# Mutating a minibinder against a halobacterial acyl-CoA thioesterase

This site asks a binder to satisfy several kinds of chemistry at once: a strand edge with backbone groups to pair, aromatic rings to cover, and polar loops whose hydrogen bonds to water must be replaced if they are buried. The target is a YbgC/FadM family acyl-CoA thioesterase from Halobacteria, and the binder has 67 residues. All structures and binding effects here come from computation rather than measurement.

Target sequence: MGTTDNTGQSDFQPVFENRVRFAETDQQGIVFYGEYFTFQDEAVSQLFRDIDYDYDRMHEDGWQVHVANTELNYRNAAEFGDVIVNELRVAEIGTASFTVDYRAKRAADDQLLVDGSVTHVAVDLETERPTRVPDAFREGVTAFQGGLPDS

Starting binder: MRRRFKFLPFSYEDKKLRIIDENNRKIIIENKKLILYFLKYAEENGLDEDKLKKLRELVKKAMEDDF

At the start, the binder's third strand (R25 to I29) pairs with the target strand running from T70 to Y74, and reaches the target's helical residues Y33 and F37. Binder E30 and N31, in the following loop, meet target R75. The binder's first helix lies against the target loop spanning D26 to F32. Each variant is built on the running best, initially this design.

## 1. F38→W + Y41→F

Against the running best, F38→W + Y41→F likely loses on binding. In the binder's first helix, F38 rests on target Y33, and Y41 on target D26 and F32. The variant has no reliably modelled position on the target. The larger indole may crowd the interface, or the lost hydroxyl may matter, but the two effects cannot be separated.

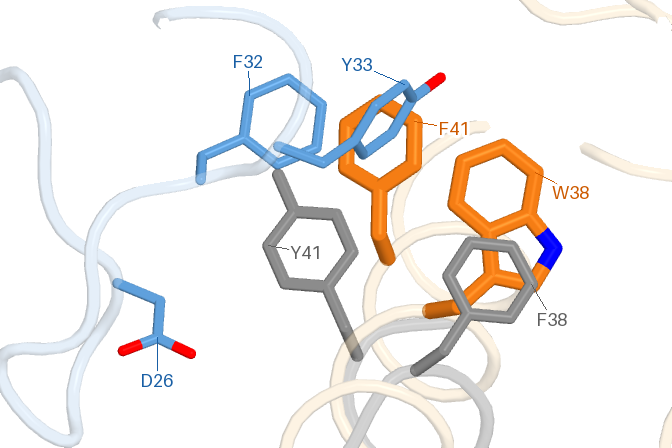
Binder Y41→F + F38→W beside target D26, F32 and Y33, with old side chains gray, new ones orange and target residues blue. Only one of the repeated predictions is pictured each time, with dashes for its possible hydrogen bonds; the text counts only contacts that most of the models share.

## 2. Y37→N

The Y37→N variant should bind the target more tightly than the running best. On the same helix, the tyrosine only grazes target Q28, whereas asparagine hydrogen-bonds to target D26 and Y33 and sits against target I30. A compact amide, able to donate and accept hydrogen bonds, seems to suit this polar loop. Binder I27 also gains target Y74, while binder L34 loses target R75 and binder Y41 loses target D26. The mutation is carried forward.

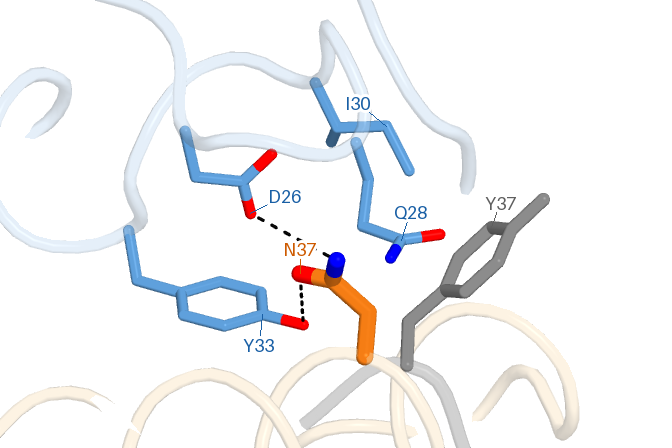
Binder Y37→N with target D26, Q28, I30 and Y33.

## 3. N23→K

For this binder, N23→K is predicted to be binding-neutral. Neither residue at this loop position keeps a lasting contact with the target, so the added charge presumably has no partner. N23 stays.

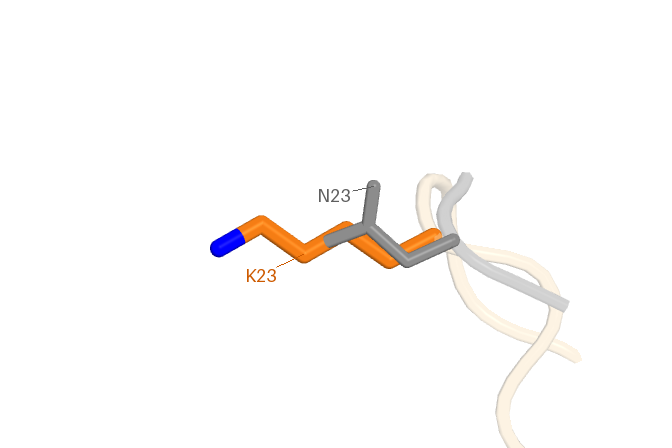
Binder N23→K, with no target residue near enough to draw.

## 4. I29→A

If I29→A goes ahead, the running best is expected to be by far the better binder. I29, on the third strand, lies against target Y33 and Y74. With alanine, no dependable complex emerges. A methyl group probably leaves those rings poorly covered, and alanine also favors strands less than isoleucine does.

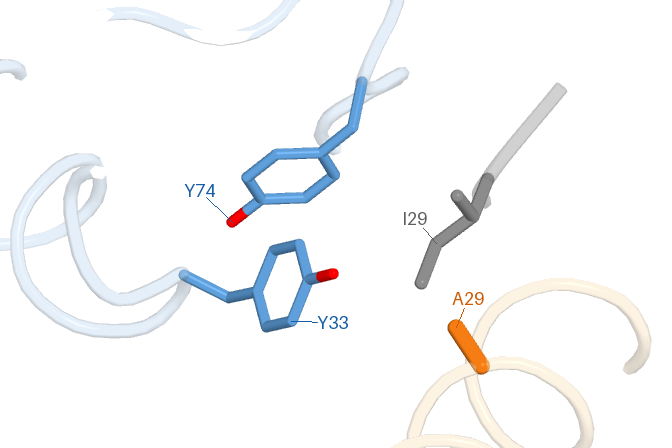
Binder I29→A, laid onto the earlier design's pose, with target Y33 and Y74.

## 5. K26→V

For the binder carrying K26→V, the modelled association with the target is disfavored relative to the running best. Valine keeps this strand position's backbone hydrogen bonds to target T70 and L72 and its contact with target E71, and binder N37 gains packing against target Q28. These contacts do not explain the loss, though lysine's positive charge near the acidic E71 may be useful.

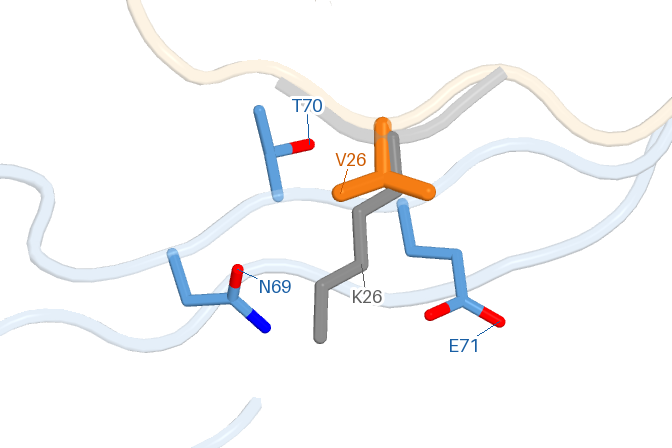
Binder K26→V with target N69, T70 and E71.

## 6. I27→A

As a variant of the running best, I27→A is predicted to be a much weaker binder. The isoleucine extends from the third strand to target F37 and Y74, and the alanine variant cannot be placed with confidence. As at binder position 29, trimming the side chain probably removes nonpolar surface that the aromatic patch needs.

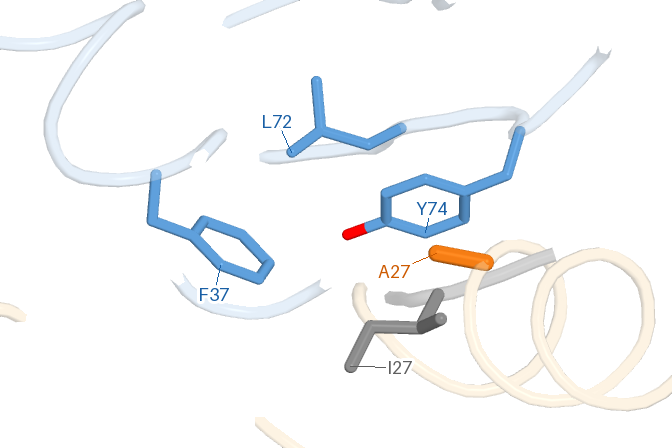
Binder I27→A with target F37, L72 and Y74.

## 7. P9→S + F10→A

Against the running best, P9→S + F10→A likely wins on binding. Both positions are in the binder's first strand and have no persistent target contact before or after. Elsewhere, binder Y41 regains target D26 and binder I27 loses target Y74. The benefit is presumably indirect, perhaps through the binder's own fold, and neither mutation can be credited alone. Both are carried forward.

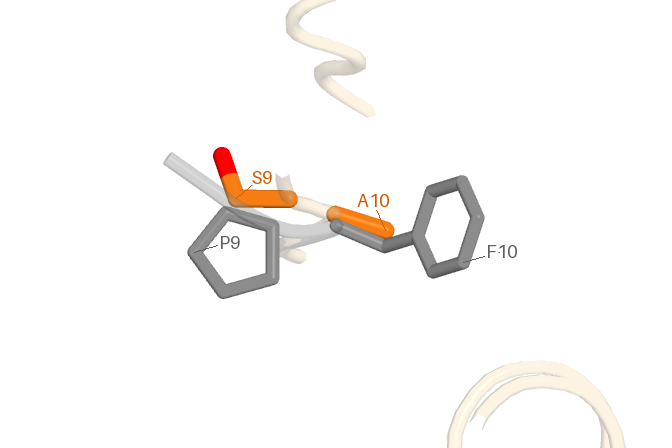
Binder P9→S + F10→A, with no target residue close enough to show.

## 8. I27→Y

The I27→Y variant should bind the target about as well as the running best. Tyrosine keeps isoleucine's contacts with target Y33 and F37 and adds target G34 and Y74. Binder K26 gains a hydrogen bond to target N69, and binder I29 and L34 pick up target Y33 as binder F5 loses it. The patch appears to accept a ring without rewarding it, and I27 stays.

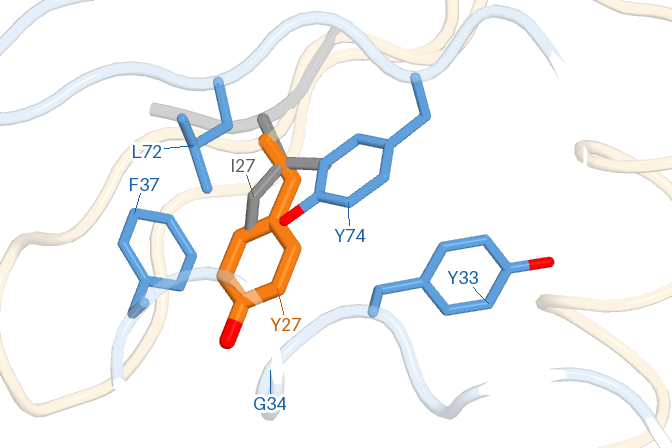
Binder I27→Y with target Y33, G34, F37, L72 and Y74.

## 9. I27→L + N31→S

For this binder, I27→L + N31→S is expected to hinder binding. Leucine still covers target Y33 and F37 and reaches target Y74, but binder I29 loses that ring. In the loop, serine only brushes target R75, whose backbone the asparagine hydrogen-bonds to. Either the altered packing or the missing bond could be responsible.

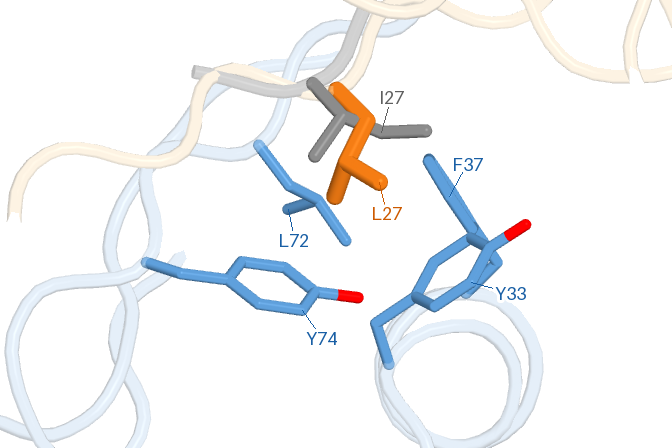
Binder I27→L with target Y33, F37, L72 and Y74.

## 10. N31→K + L34→M

If N31→K + L34→M goes ahead, the running best will probably remain the better binder. Lysine keeps the bond to the target's R75 backbone, leans on that residue and adds a hydrogen bond to target N76. In the first helix, methionine retains target N76 and A77 but loses leucine's contact with target Y74, which binder I27 gains. Binder N37 also loses its hydrogen bonds to target D26 and Q28. The losses may outweigh the gains, though neither mutation is isolated.

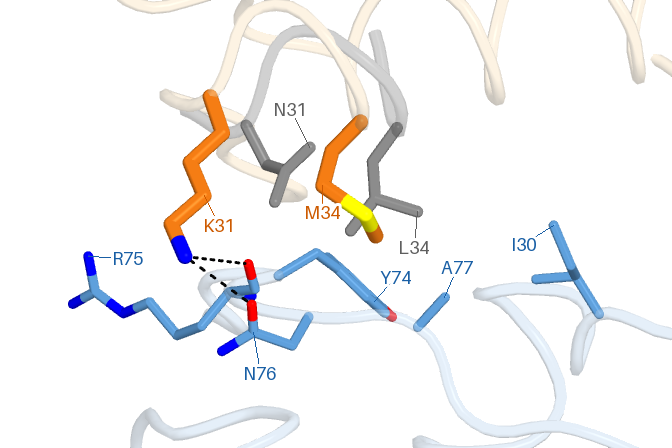
Binder L34→M + N31→K with target I30, Y74, R75, N76 and A77.

## 11. E44→D

For the binder carrying E44→D, the computed association is on par with the running best. In the first helix, glutamate touches target Q27 and hydrogen-bonds to target Q28, while the shorter aspartate keeps only Q27. That bond seems to be worth little, perhaps because water competes for it. E44 stays.

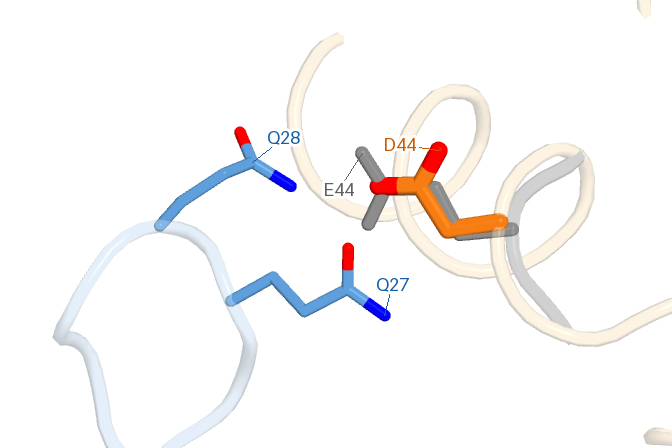
Binder E44→D with target Q27 and Q28.

## 12. K26→P

As a variant of the running best, K26→P is predicted to be a far weaker binder. Proline keeps the contact with target E71 and the backbone bond to target L72, but loses the bond to target T70. It has no backbone NH to donate and tends to distort strands, so it probably damages the pairing as well as removing the charge.

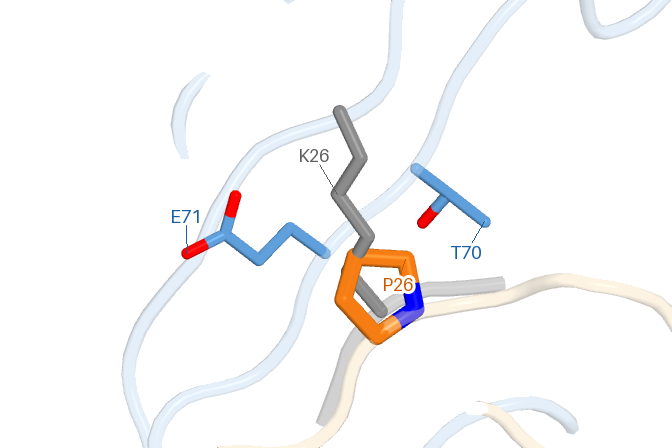
Binder K26→P with target T70 and E71.

## 13. N31→D + N37→D

Against the running best, N31→D + N37→D likely ties on binding. Binder D31 gives up the bond to the target's R75 backbone and only skims target Y74, R75 and N76. Binder D37 keeps target Q28 and I30, but like charges replace the hydrogen bond to target D26. Compensation may come from target Y74, which gains a backbone hydrogen bond with binder E30 and contact with binder I27. Both asparagines stay.

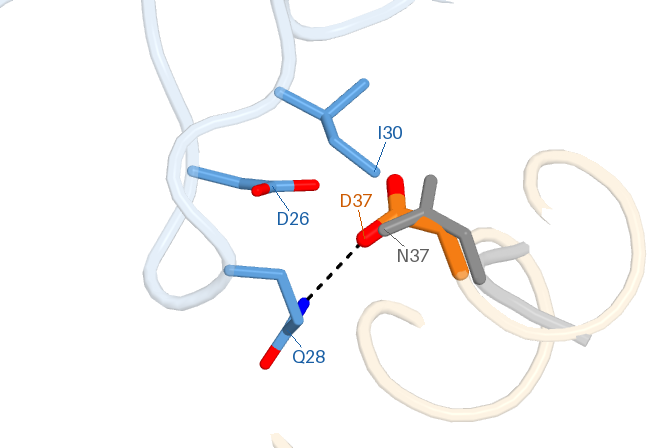
Binder N37→D with target D26, Q28 and I30.

## 14. N37→W

The N37→W variant should bind the target less tightly than the running best. Tryptophan hydrogen-bonds to target D26 and spreads over target D26, I30, F32, Y33 and Y74, but loses asparagine's bond to target Q28. Since tyrosine also trails asparagine here, this loop seems to prefer a small polar group to a broad ring.

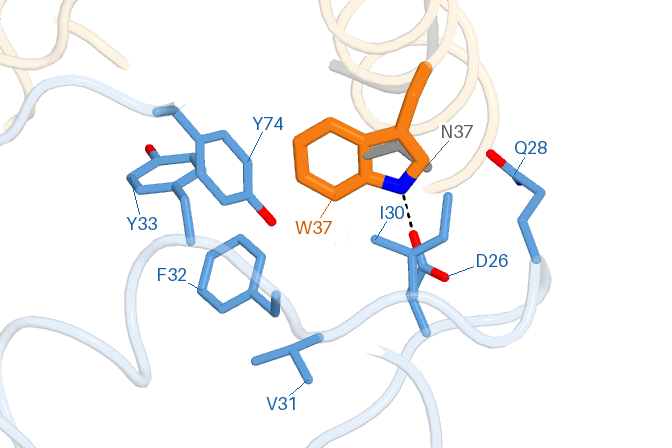
Binder N37→W with target D26, Q28, I30, V31, F32, Y33 and Y74.

## 15. K40→H + E44→L

For this binder, K40→H + E44→L is modelled as binding-neutral. Histidine hardly reaches target Q28, where lysine rests, and leucine keeps target Q27 without glutamate's bond to Q28. Binder N37 engages target Q28 further but loses its bond to target D26, and binder I27 gains target Y74. This end of the helix appears tolerant, and the running best is unchanged.

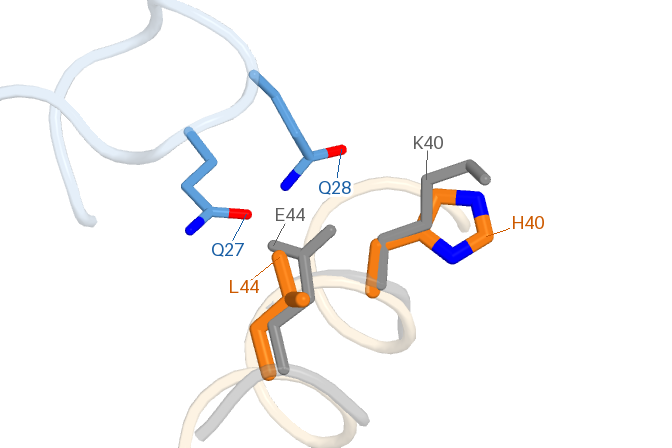
Binder E44→L + K40→H with target Q27 and Q28.

## 16. I29→R + N37→E

If I29→R + N37→E goes ahead, the running best is expected to remain much the better binder. Binder I29 lies on target Y74, while binder N37 bonds to target D26 and Q28 and touches target I30. The variant yields no trustworthy complex. Putting a charge against the aromatic patch and a longer acid near target D26 could each be costly, and their shares are unknown.

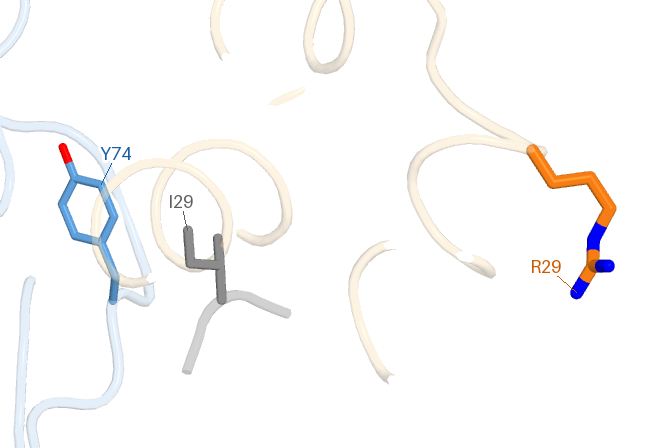
Binder I29→R, laid onto the earlier design's pose, with target Y74.

## 17. I28→V

For the binder carrying I28→V, the predicted association matches that of the running best. Valine keeps this strand position's backbone bonds to target L72 and Y74 and its contacts with target E71 and N73. Both residues are β-branched and suit a strand, so the extra carbon seems dispensable. I28 stays.

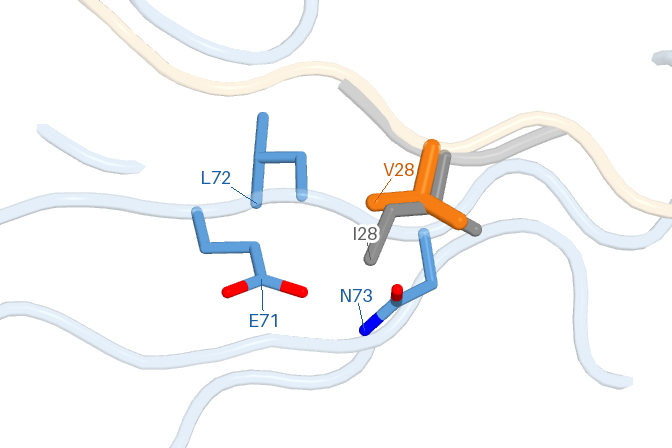
Binder I28→V with target E71, L72 and N73.

## 18. K40→R + E44→Q

As a variant of the running best, K40→R + E44→Q is expected to be an equally effective binder. Arginine makes only glancing contact with target Q28, where lysine packs. Glutamine reproduces glutamate's contact with target Q27 and its bond to Q28, which need no charge. Neither mutation is kept.

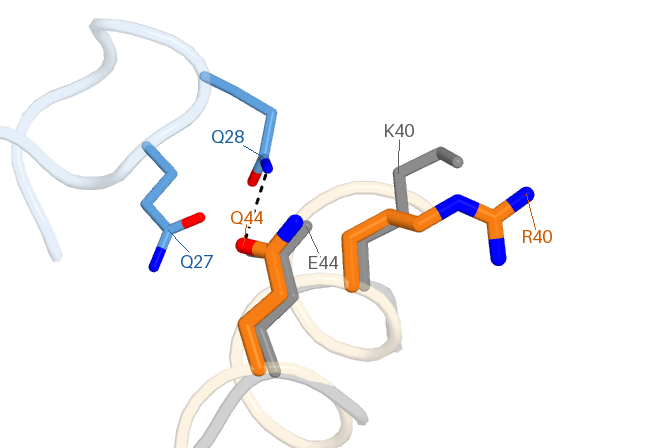
Binder E44→Q + K40→R with target Q27 and Q28.

## 19. E30→D

Against the running best, E30→D likely wins on binding. Both acids form a salt bridge from the binder's loop to target R75, and with aspartate, binder I27 regains target Y74. That contact also appears in variants that tie or lose, so it is not a sufficient explanation. The shorter side chain may hold the bridge with less loss of flexibility. The mutation is kept.

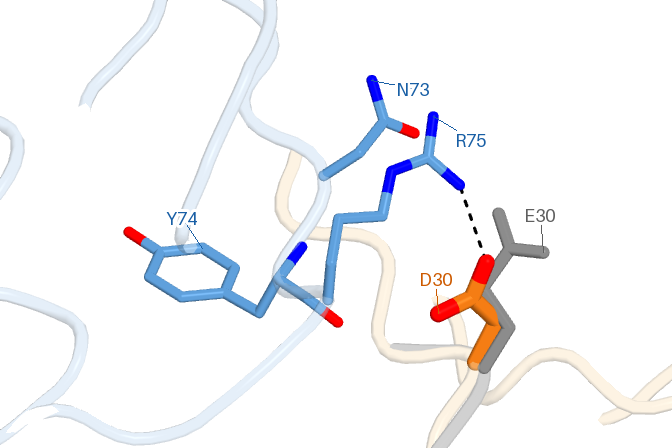
Binder E30→D with target N73, Y74 and R75.

## The resulting design

The overall best carries P9→S + F10→A + E30→D + Y37→N. It is predicted to bind far better than the start, with a confidently modelled interface.

Final binder: MRRRFKFLSASYEDKKLRIIDENNRKIIIDNKKLILNFLKYAEENGLDEDKLKKLRELVKKAMEDDF

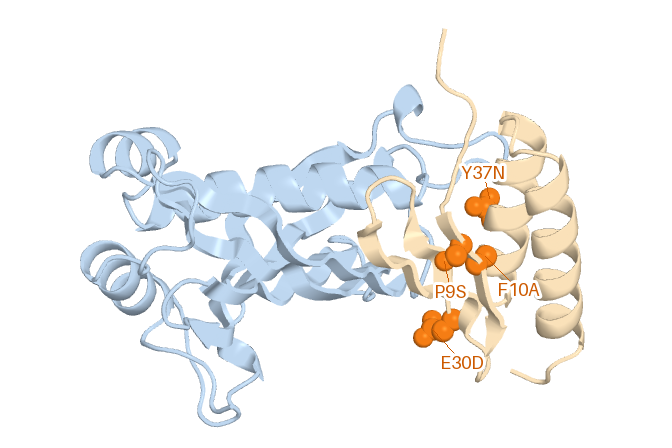
The final complex, with the target pale blue, the binder pale orange and side chains that differ from the start as orange spheres.

## What this target wants

The predictions favor a binder strand that pairs with target T70, L72 and Y74 through the backbones of binder positions 26 and 28. Lysine is preferred at 26 over valine and especially proline, while isoleucine or valine serves at 28. Target Y33, F37 and Y74 call for substantial nonpolar cover: isoleucine or tyrosine at binder 27, and isoleucine at 29. Alanine at either is strongly disfavored.

Around the target loops, the predictions favor an acid at binder 30 facing target R75, aspartate ahead of glutamate. At binder 37 they favor a small polar residue, with asparagine bonding to target D26 and Q28, and disfavor large rings. Binder N31, L34, F38 and Y41 are reasonable to retain, although they are changed only in pairs. Binder positions 23, 40 and 44 tolerate the substitutions tried, and serine and alanine at 9 and 10 are favored together despite making no steady target contact. Extra contacts alone do not reliably improve predicted binding.